# Fitting a helical minibinder to maltose O-acetyltransferase

This site on maltose O-acetyltransferase poses a mixed chemical problem. Its strands and loops present aromatic rings, glycine-rich backbone and polar side chains close together, and a binder has to cover the greasy parts without stranding groups that need hydrogen bonds. All the complexes here were modeled, so every outcome is a prediction rather than a measurement.

Target sequence: MSENRNEKNLLPETEYRAWDKKLVALRDETHKAMLRFNTTGDKQVLKELFRQPLEDVSIAPPMHCNYGGNHIRFGNRVFINANCTFQPAGGVEIGDDVYIGSDVKFYTTIHPTNPEERTTGKASVRPIKIGAKVWIGGGVVILPGVEIGEGTTIGAGSVVTRSIPARCVAVGNPCRVIREL

Starting binder: GEEEEMEALHAMMLDMVEDFLGFFEYAGNLSKRQRKLYDKAKEMRKELEEARKNGEDPFDIFFDFPEFMLNN

Here is the predicted structure of the unmutated complex.
């Protein structure tokens, strides 16, 4: 079995502890920045939080994000509509010319399903990667480790549980390809 | 039934189109490519609304736009 195939769809888990002081501090910083951005619309807040110029990135407030810094990398000419949620502990990479509809959720953290394990604060992370020219409809949920290939459109309300190939249209819960472009 | 599923599909597609058009209202200045996408999306909205009124299948109308985005 090739580890490279596993890296695309079954990426090795990276464990982390939600109580780590650096992670707590970053979450606190990010929360304050989100409150400021969501009340003022001031893009300078986001530029400082993500340490990126964001000159051709448009994000409509409100934005919900629990980790700033390099946890989201933005391409050029990216549009993100209102009320999107990012839990990007595992990393979210967004390509050029991407359009993200309202109320879209990006989850990169996997918590144990066992209730007793959940009390330990132990979790794992897997990154999300969005290819260039992707269009994501409103209300879409994207699960940890998903890659969406270049030029793909995801229909509104979809739950993307696995990576989606490039140059197609996919819809549903679970999200499935319905048309190749 | 099938009629209810078709109506839900039209609503989903129109919501996506309205969301997409909203990007350009919020973003301000548009590049030539963005202007082309905006104009095409407005055309798609009209066609989807008419198909919805007539109970027509929206799939061909909707799929034209992702292809347009890829080629432009």

The binder had 72 residues in three helices. Below, higher residue numbers belong to the target, and the rest are the binder's unless marked otherwise.

## The aromatic face and its borders

The first design was M16H+D19K+F20K, all in helix 1. Met16 had lain against Trp135, Gly137, Gly155 and Ala156, Asp19 had hydrogen-bonded to Asn81 and Ser102, and Phe20 had bridged Tyr99 and Trp135. Predicted binding was far weaker than at the start. No reliable binding mode emerged, probably because polar and charged groups were costly to bury here.

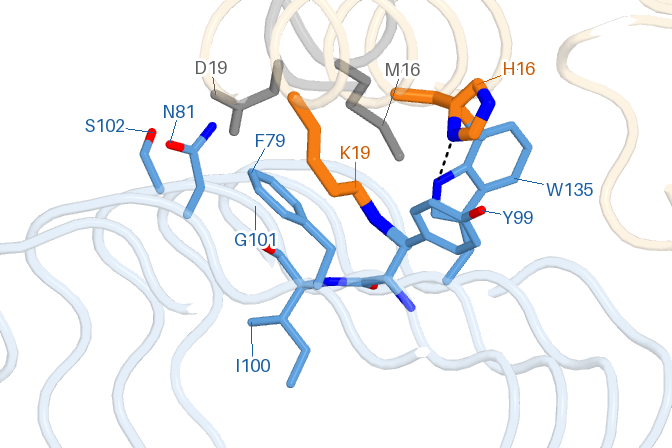
D19K and M16H near target Asn81, Ser102 and Trp135, with old side chains gray, new ones orange and target residues blue. Throughout, dashed lines are the polar contacts of just the one model drawn; the text counts only contacts that most of the models share.

F24T+L70P replaced a helix 1 ring touching Tyr99 and a helix 3 leucine touching Arg167. The predicted effect was strongly negative, and the binder's placement became uncertain. Proline may have disrupted the end of helix 3, although threonine is also a poor helix former.

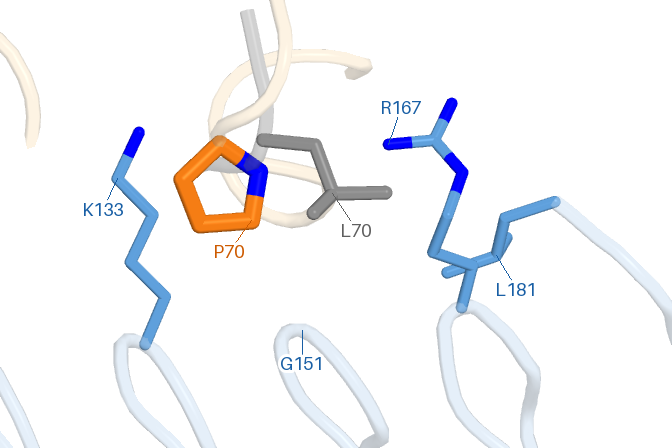
L70P, laid onto the earlier design's pose, near target Lys133, Gly151, Arg167 and Leu181.

In L9Y+F59M+P66L, only Pro66 of helix 3 had had steady partners: Thr153, Val169 and Leu181. This design outperformed the start in silico and became the running best. Tyr9 reached Ile178, Met59 grazed Ile178 and Arg179, and Leu66 exchanged Val169 for Trp135. Wider nonpolar coverage or a more regular helix could have contributed.

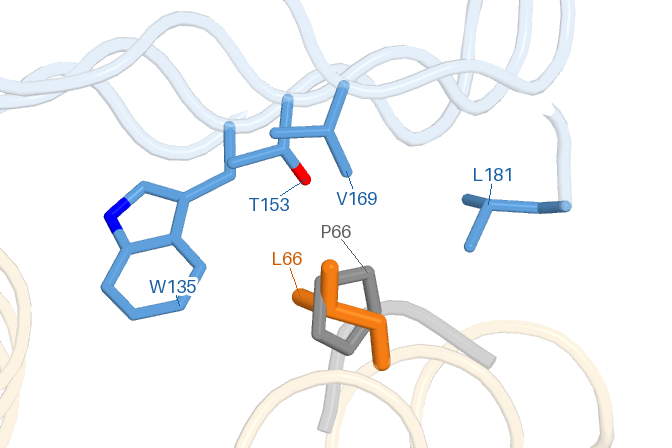
P66L among target Trp135, Thr153, Val169 and Leu181.

Next came M12I+F20V+Q34M. Met12 had covered Gly155, Ala156 and Val171, Phe20 had met Tyr99 and Trp135, and Gln34 in helix 2 had touched Phe79. Predicted binding was weaker. Ile12 lost Val171, while Val20 and Met34 retained the old partners. The shorter, beta-branched residues probably filled the space less well.

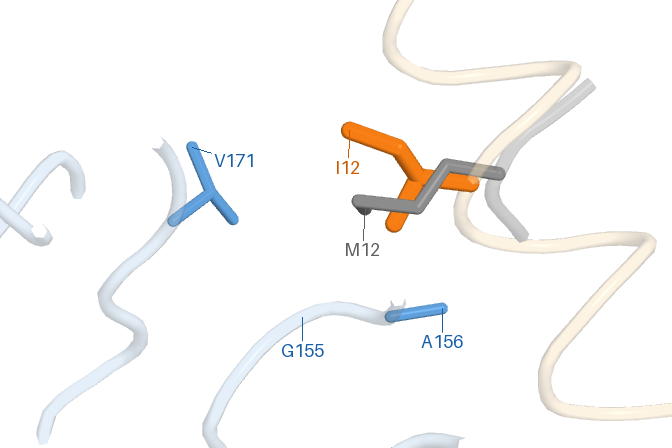
M12I beside target Gly155, Ala156 and Val171.

## The polar patch and the rim

D19I+Y26E altered the aspartate bonded to Asn81 and the Ser102 backbone, along with the tyrosine resting on target Ala60. It underperformed badly in silico. Ile19 only brushed the polar patch, and Glu26 found no lasting partner. Isoleucine's side chain cannot hydrogen-bond, which likely explained part of the loss.

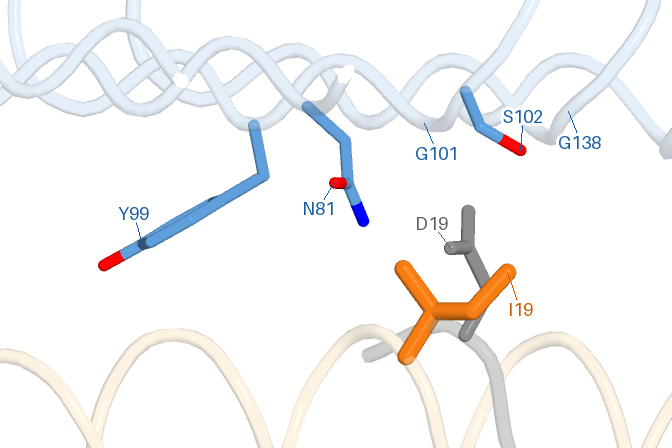
D19I facing target Asn81, Gly101 and Ser102.

Before Y26G+F62Y, Tyr26 had touched target Ala60, and Phe62 in helix 3 had touched Trp135 and Thr153. The predicted effect was large and negative. Gly26 made no persistent contact, and Tyr62 left Trp135, merely skimming Thr153 and Val169. Glycine may have loosened helix 1, or the added hydroxyl may have fitted poorly.

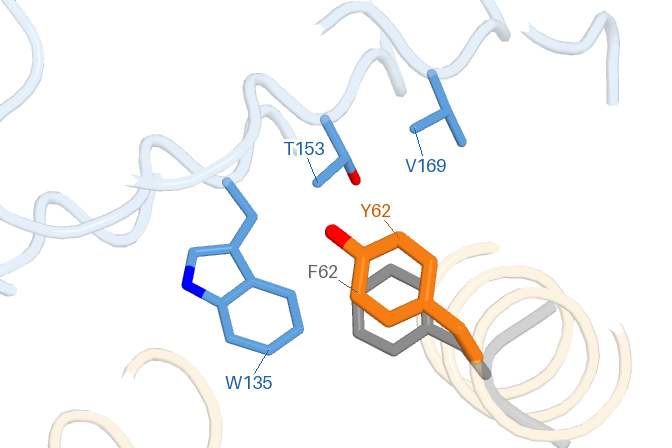
F62Y near target Trp135, Thr153 and Val169.

## The glycine-lined surface beside the tryptophan

M16N+F63W changed the methionine spanning Trp135, Gly137, Gly155 and Ala156, and the helix 3 ring against Val169, Arg179 and Leu181. Predicted binding was much weaker. Asn16 kept Trp135 and hydrogen-bonded to the backbone of Ile154 and Ala156, while Trp63 retained only Leu181. The new bonds apparently did not repay the lost packing.

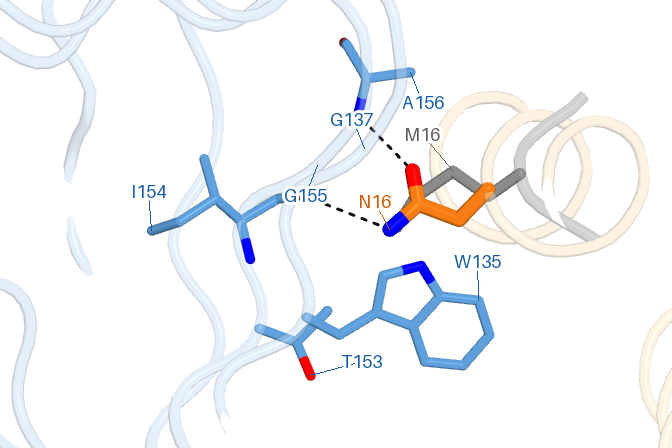
M16N beside target Trp135, Ile154 and Ala156.

M16Y+F23L+M59I revisited that methionine, along with Phe23, which had spread over target Ser58, Ala60, Phe79 and Asn81, and Met59, lightly touching Ile178 and Arg179. The design underperformed by a wide margin in silico and had no dependable pose. Tyrosine may have been too bulky so close to the target's backbone.

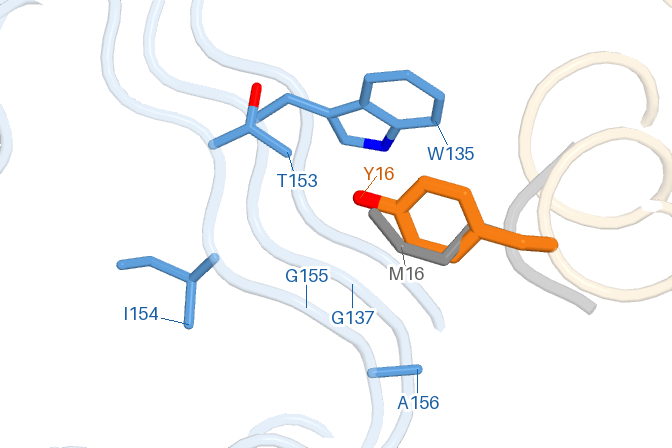
M16Y near target Trp135, Gly137 and Gly155.

With Y9F+M16V+F62D, the contacts in play were Tyr9 with Ile178, Met16 with the glycine-lined surface, and Phe62 with Trp135 and Thr153. The predicted effect was sharply negative, and the complex could not be placed reliably. Valine's short reach and a carboxylate beside Trp135 were both plausible causes.

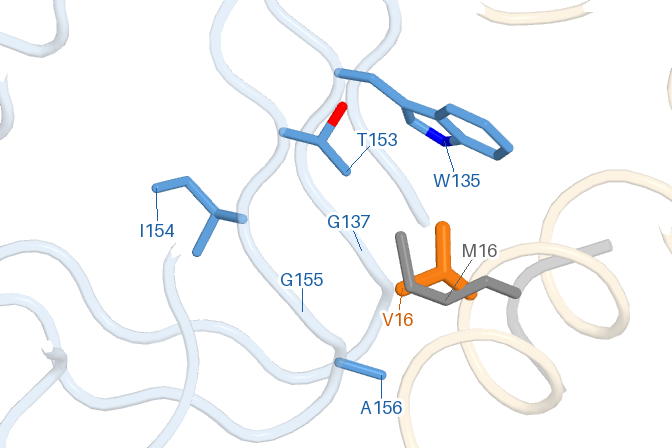
M16V near target Trp135, Gly155 and Ala156.

M16L+F23L put leucines in place of the methionine beside Trp135 and the ring over Phe79 and Asn81. Predicted binding was far weaker. Leu16 held Trp135 and Gly137 but missed Gly155 and Ala156, while Leu23 gained Ile80 but lost target Ser58 and Ala60. This suggested that shape mattered as well as hydrophobicity.

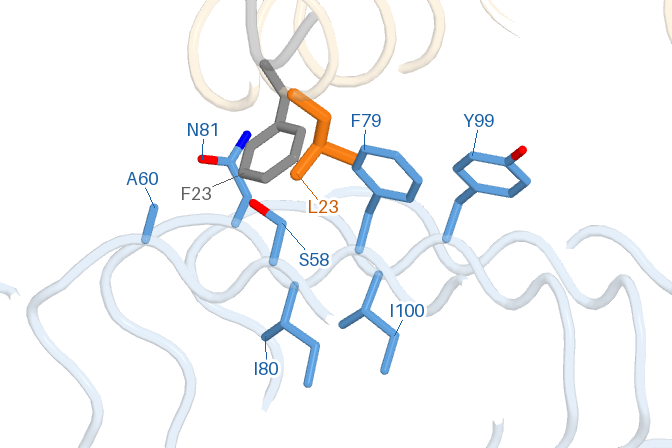
F23L among target Ser58, Ala60, Phe79 and Asn81.

M16W+D19G enlarged the side chain on the glycine-lined surface and removed the one bonded to Asn81 and Ser102. In silico it underperformed severely, leaving no trustworthy pose. Crowding, lost hydrogen bonds and a more flexible helix could each have been responsible.

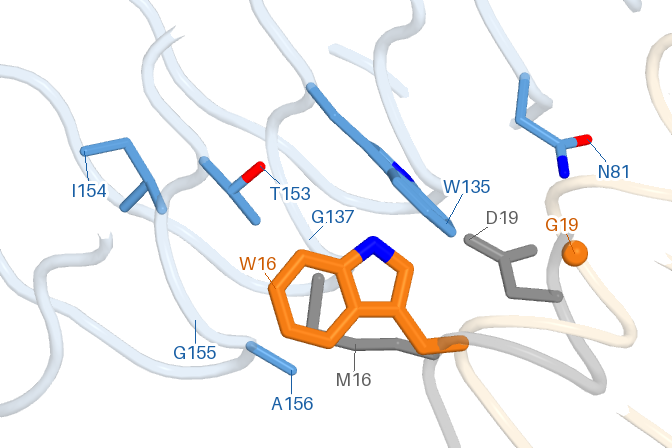
M16W and D19G near target Asn81, Trp135 and Gly155.

## The central aromatics and their flanks

F24K+Y26L replaced the helix 1 rings touching Phe79 and target Ala60, respectively. Predicted binding was essentially unchanged, and the running best stayed. Lys24 had no stable partner, but Leu26 preserved the alanine contact and Ala27 met Phe79. Neither ring appeared essential.

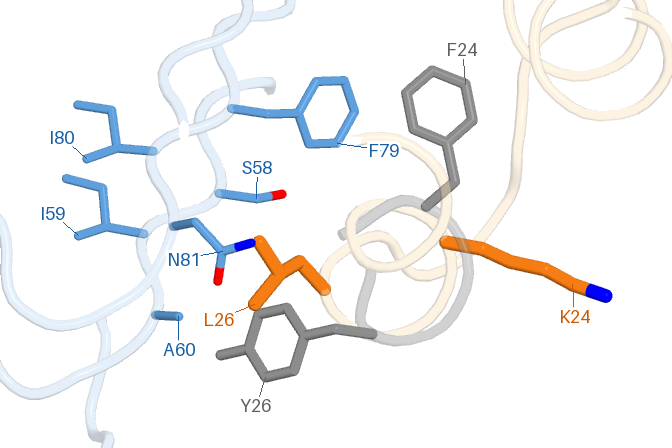
Y26L and F24K near target Ala60 and Phe79, with the old binder laid onto the new pose.

In F20M+L70V, Phe20 had bridged Tyr99 and Trp135, while Leu70 had touched Gly151 and Lys133, with a backbone hydrogen bond to the latter. The predicted effect was positive, and both replacements were carried forward. Met20 kept both aromatic partners and added a backbone hydrogen bond to Tyr99. Val70 kept the bond to Lys133 and sat against Gly151 and Leu181. Flexible methionine may have settled better between the rings, though its contribution was not isolated.

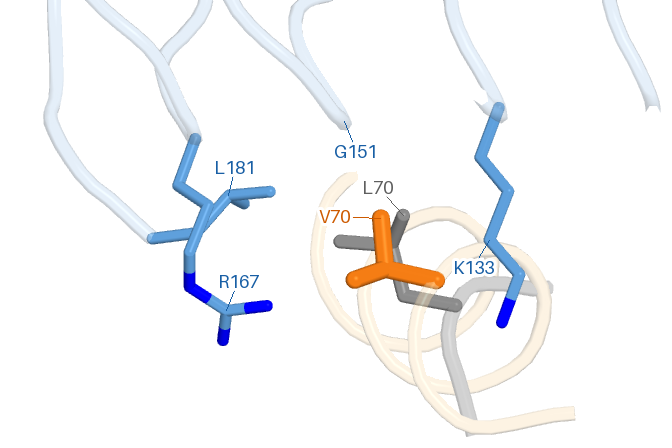
L70V among target Lys133, Gly151 and Leu181.

M16Y+F63H changed the methionine beside Trp135 and the ring covering Val169, Arg179 and Leu181. Predicted binding was much weaker than for the new running best, with no convincing placement. Tyrosine may again have crowded the backbone, and histidine offered a more polar ring.

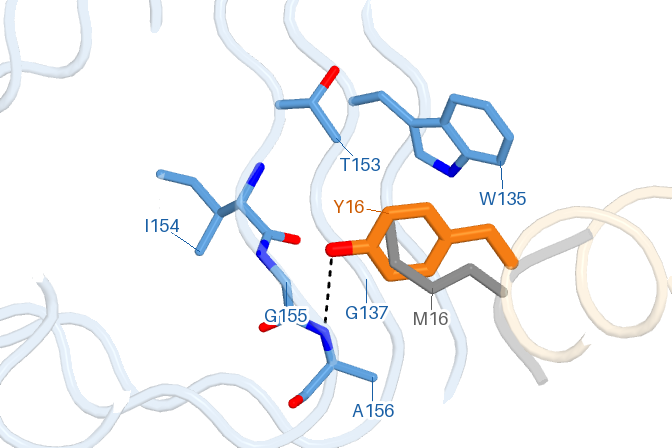
M16Y beside target Trp135, Gly137 and Ala156.

D19S+M20A+R33M involved Asp19's bonds to Asn81, Tyr99 and Ser102, Met20's seat on Tyr99 and Trp135, and the salt bridge from Arg33 in helix 2 to Asp97. The predicted effect was heavily negative. Ser19 bonded only to Asn81, Ala20 hardly reached Trp135, and Met33 disengaged. The polar and nonpolar losses probably added up.

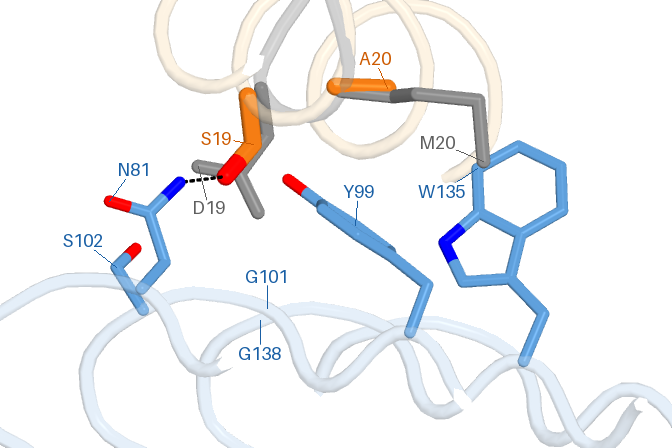
D19S and M20A facing target Asn81, Tyr99, Ser102 and Trp135.

F24M+L66V exchanged the ring on Phe79 and the leucine against Trp135, Thr153 and Leu181. It outperformed the running best in silico and took its place. Met24 still met Phe79, while Val66 kept leucine's partners and added Val169. Compact valine may have seated helix 3 better, but the contacts were mixed, since binder Asp60 lost a salt bridge to Arg179.

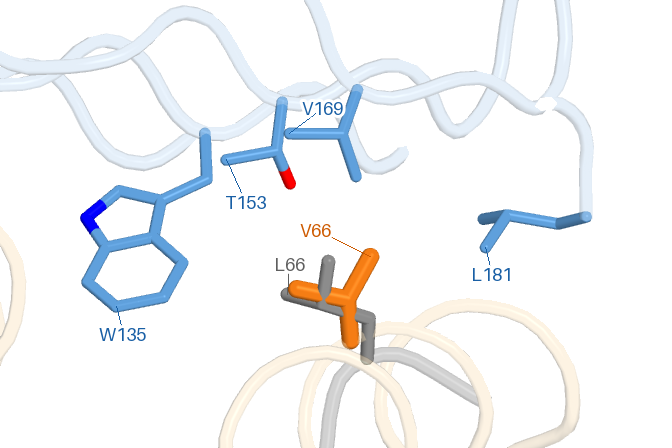
L66V among target Trp135, Thr153, Val169 and Leu181.

Y26W+A27K enlarged the helix 1 residues touching target Ala60 and Phe79. The predicted effect was about neutral, and the pair was not kept. Trp26 covered target Ile59, Ala60 and Pro61, and Lys27 met target Ser58 and Phe79. These gains may have been offset as Leu30 left Phe79 and Arg33 approached the like-charged Arg77.

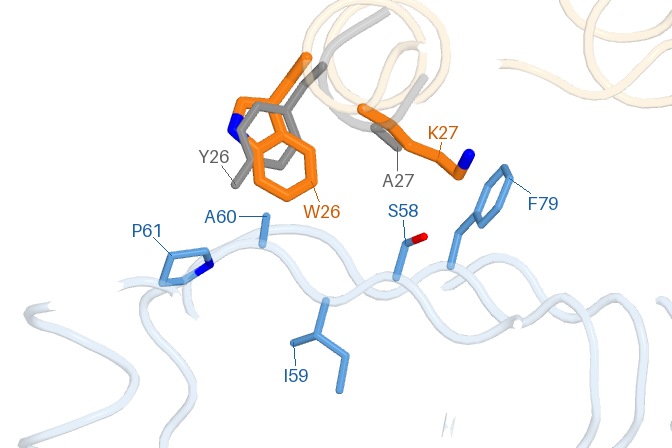
Y26W and A27K near target Ser58, Ile59, Ala60, Pro61 and Phe79.

## The whole interface

The overall best design carried L9Y+F20M+F24M+F59M+P66V+L70V. Its predicted binding was far stronger than the starting design's, and its interface was modeled with confidence.

Final binder: GEEEEMEAYHAMMLDMVEDMLGFMEYAGNLSKRQRKLYDKAKEMRKELEEARKNGEDPMDIFFDFVEFMVNN

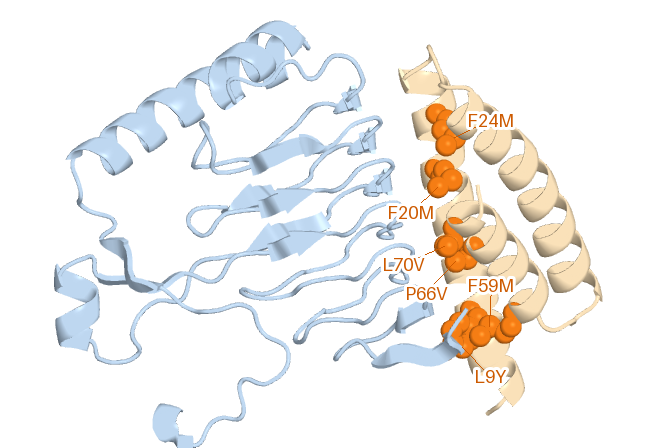
The final complex, with the target pale blue, the binder pale orange and side chains that differ from the start as orange spheres.

The predictions favored a helix 1 built around slender Met16 on the glycine-lined surface, Asp19 bonding to Asn81 and Ser102, a long nonpolar residue such as Met20 across Tyr99 and Trp135, and Phe23 over Phe79. Every design that changed position 16, 19 or 23 did far worse in silico, although each carried other replacements too.

On helix 3, they favored phenylalanines at 62 and 63 and compact aliphatic residues at 66 and 70, covering the surface from Trp135 to Leu181. Tyr9, Met12 and the Arg33 salt bridge extended the interface, while positions 24, 26 and 27 tolerated more variety, including lysine at 24 or 27. The predictions argued against rings or shorter side chains at 16, small residues at 20, polar replacements in the nonpolar center, and new glycines or prolines within the helices.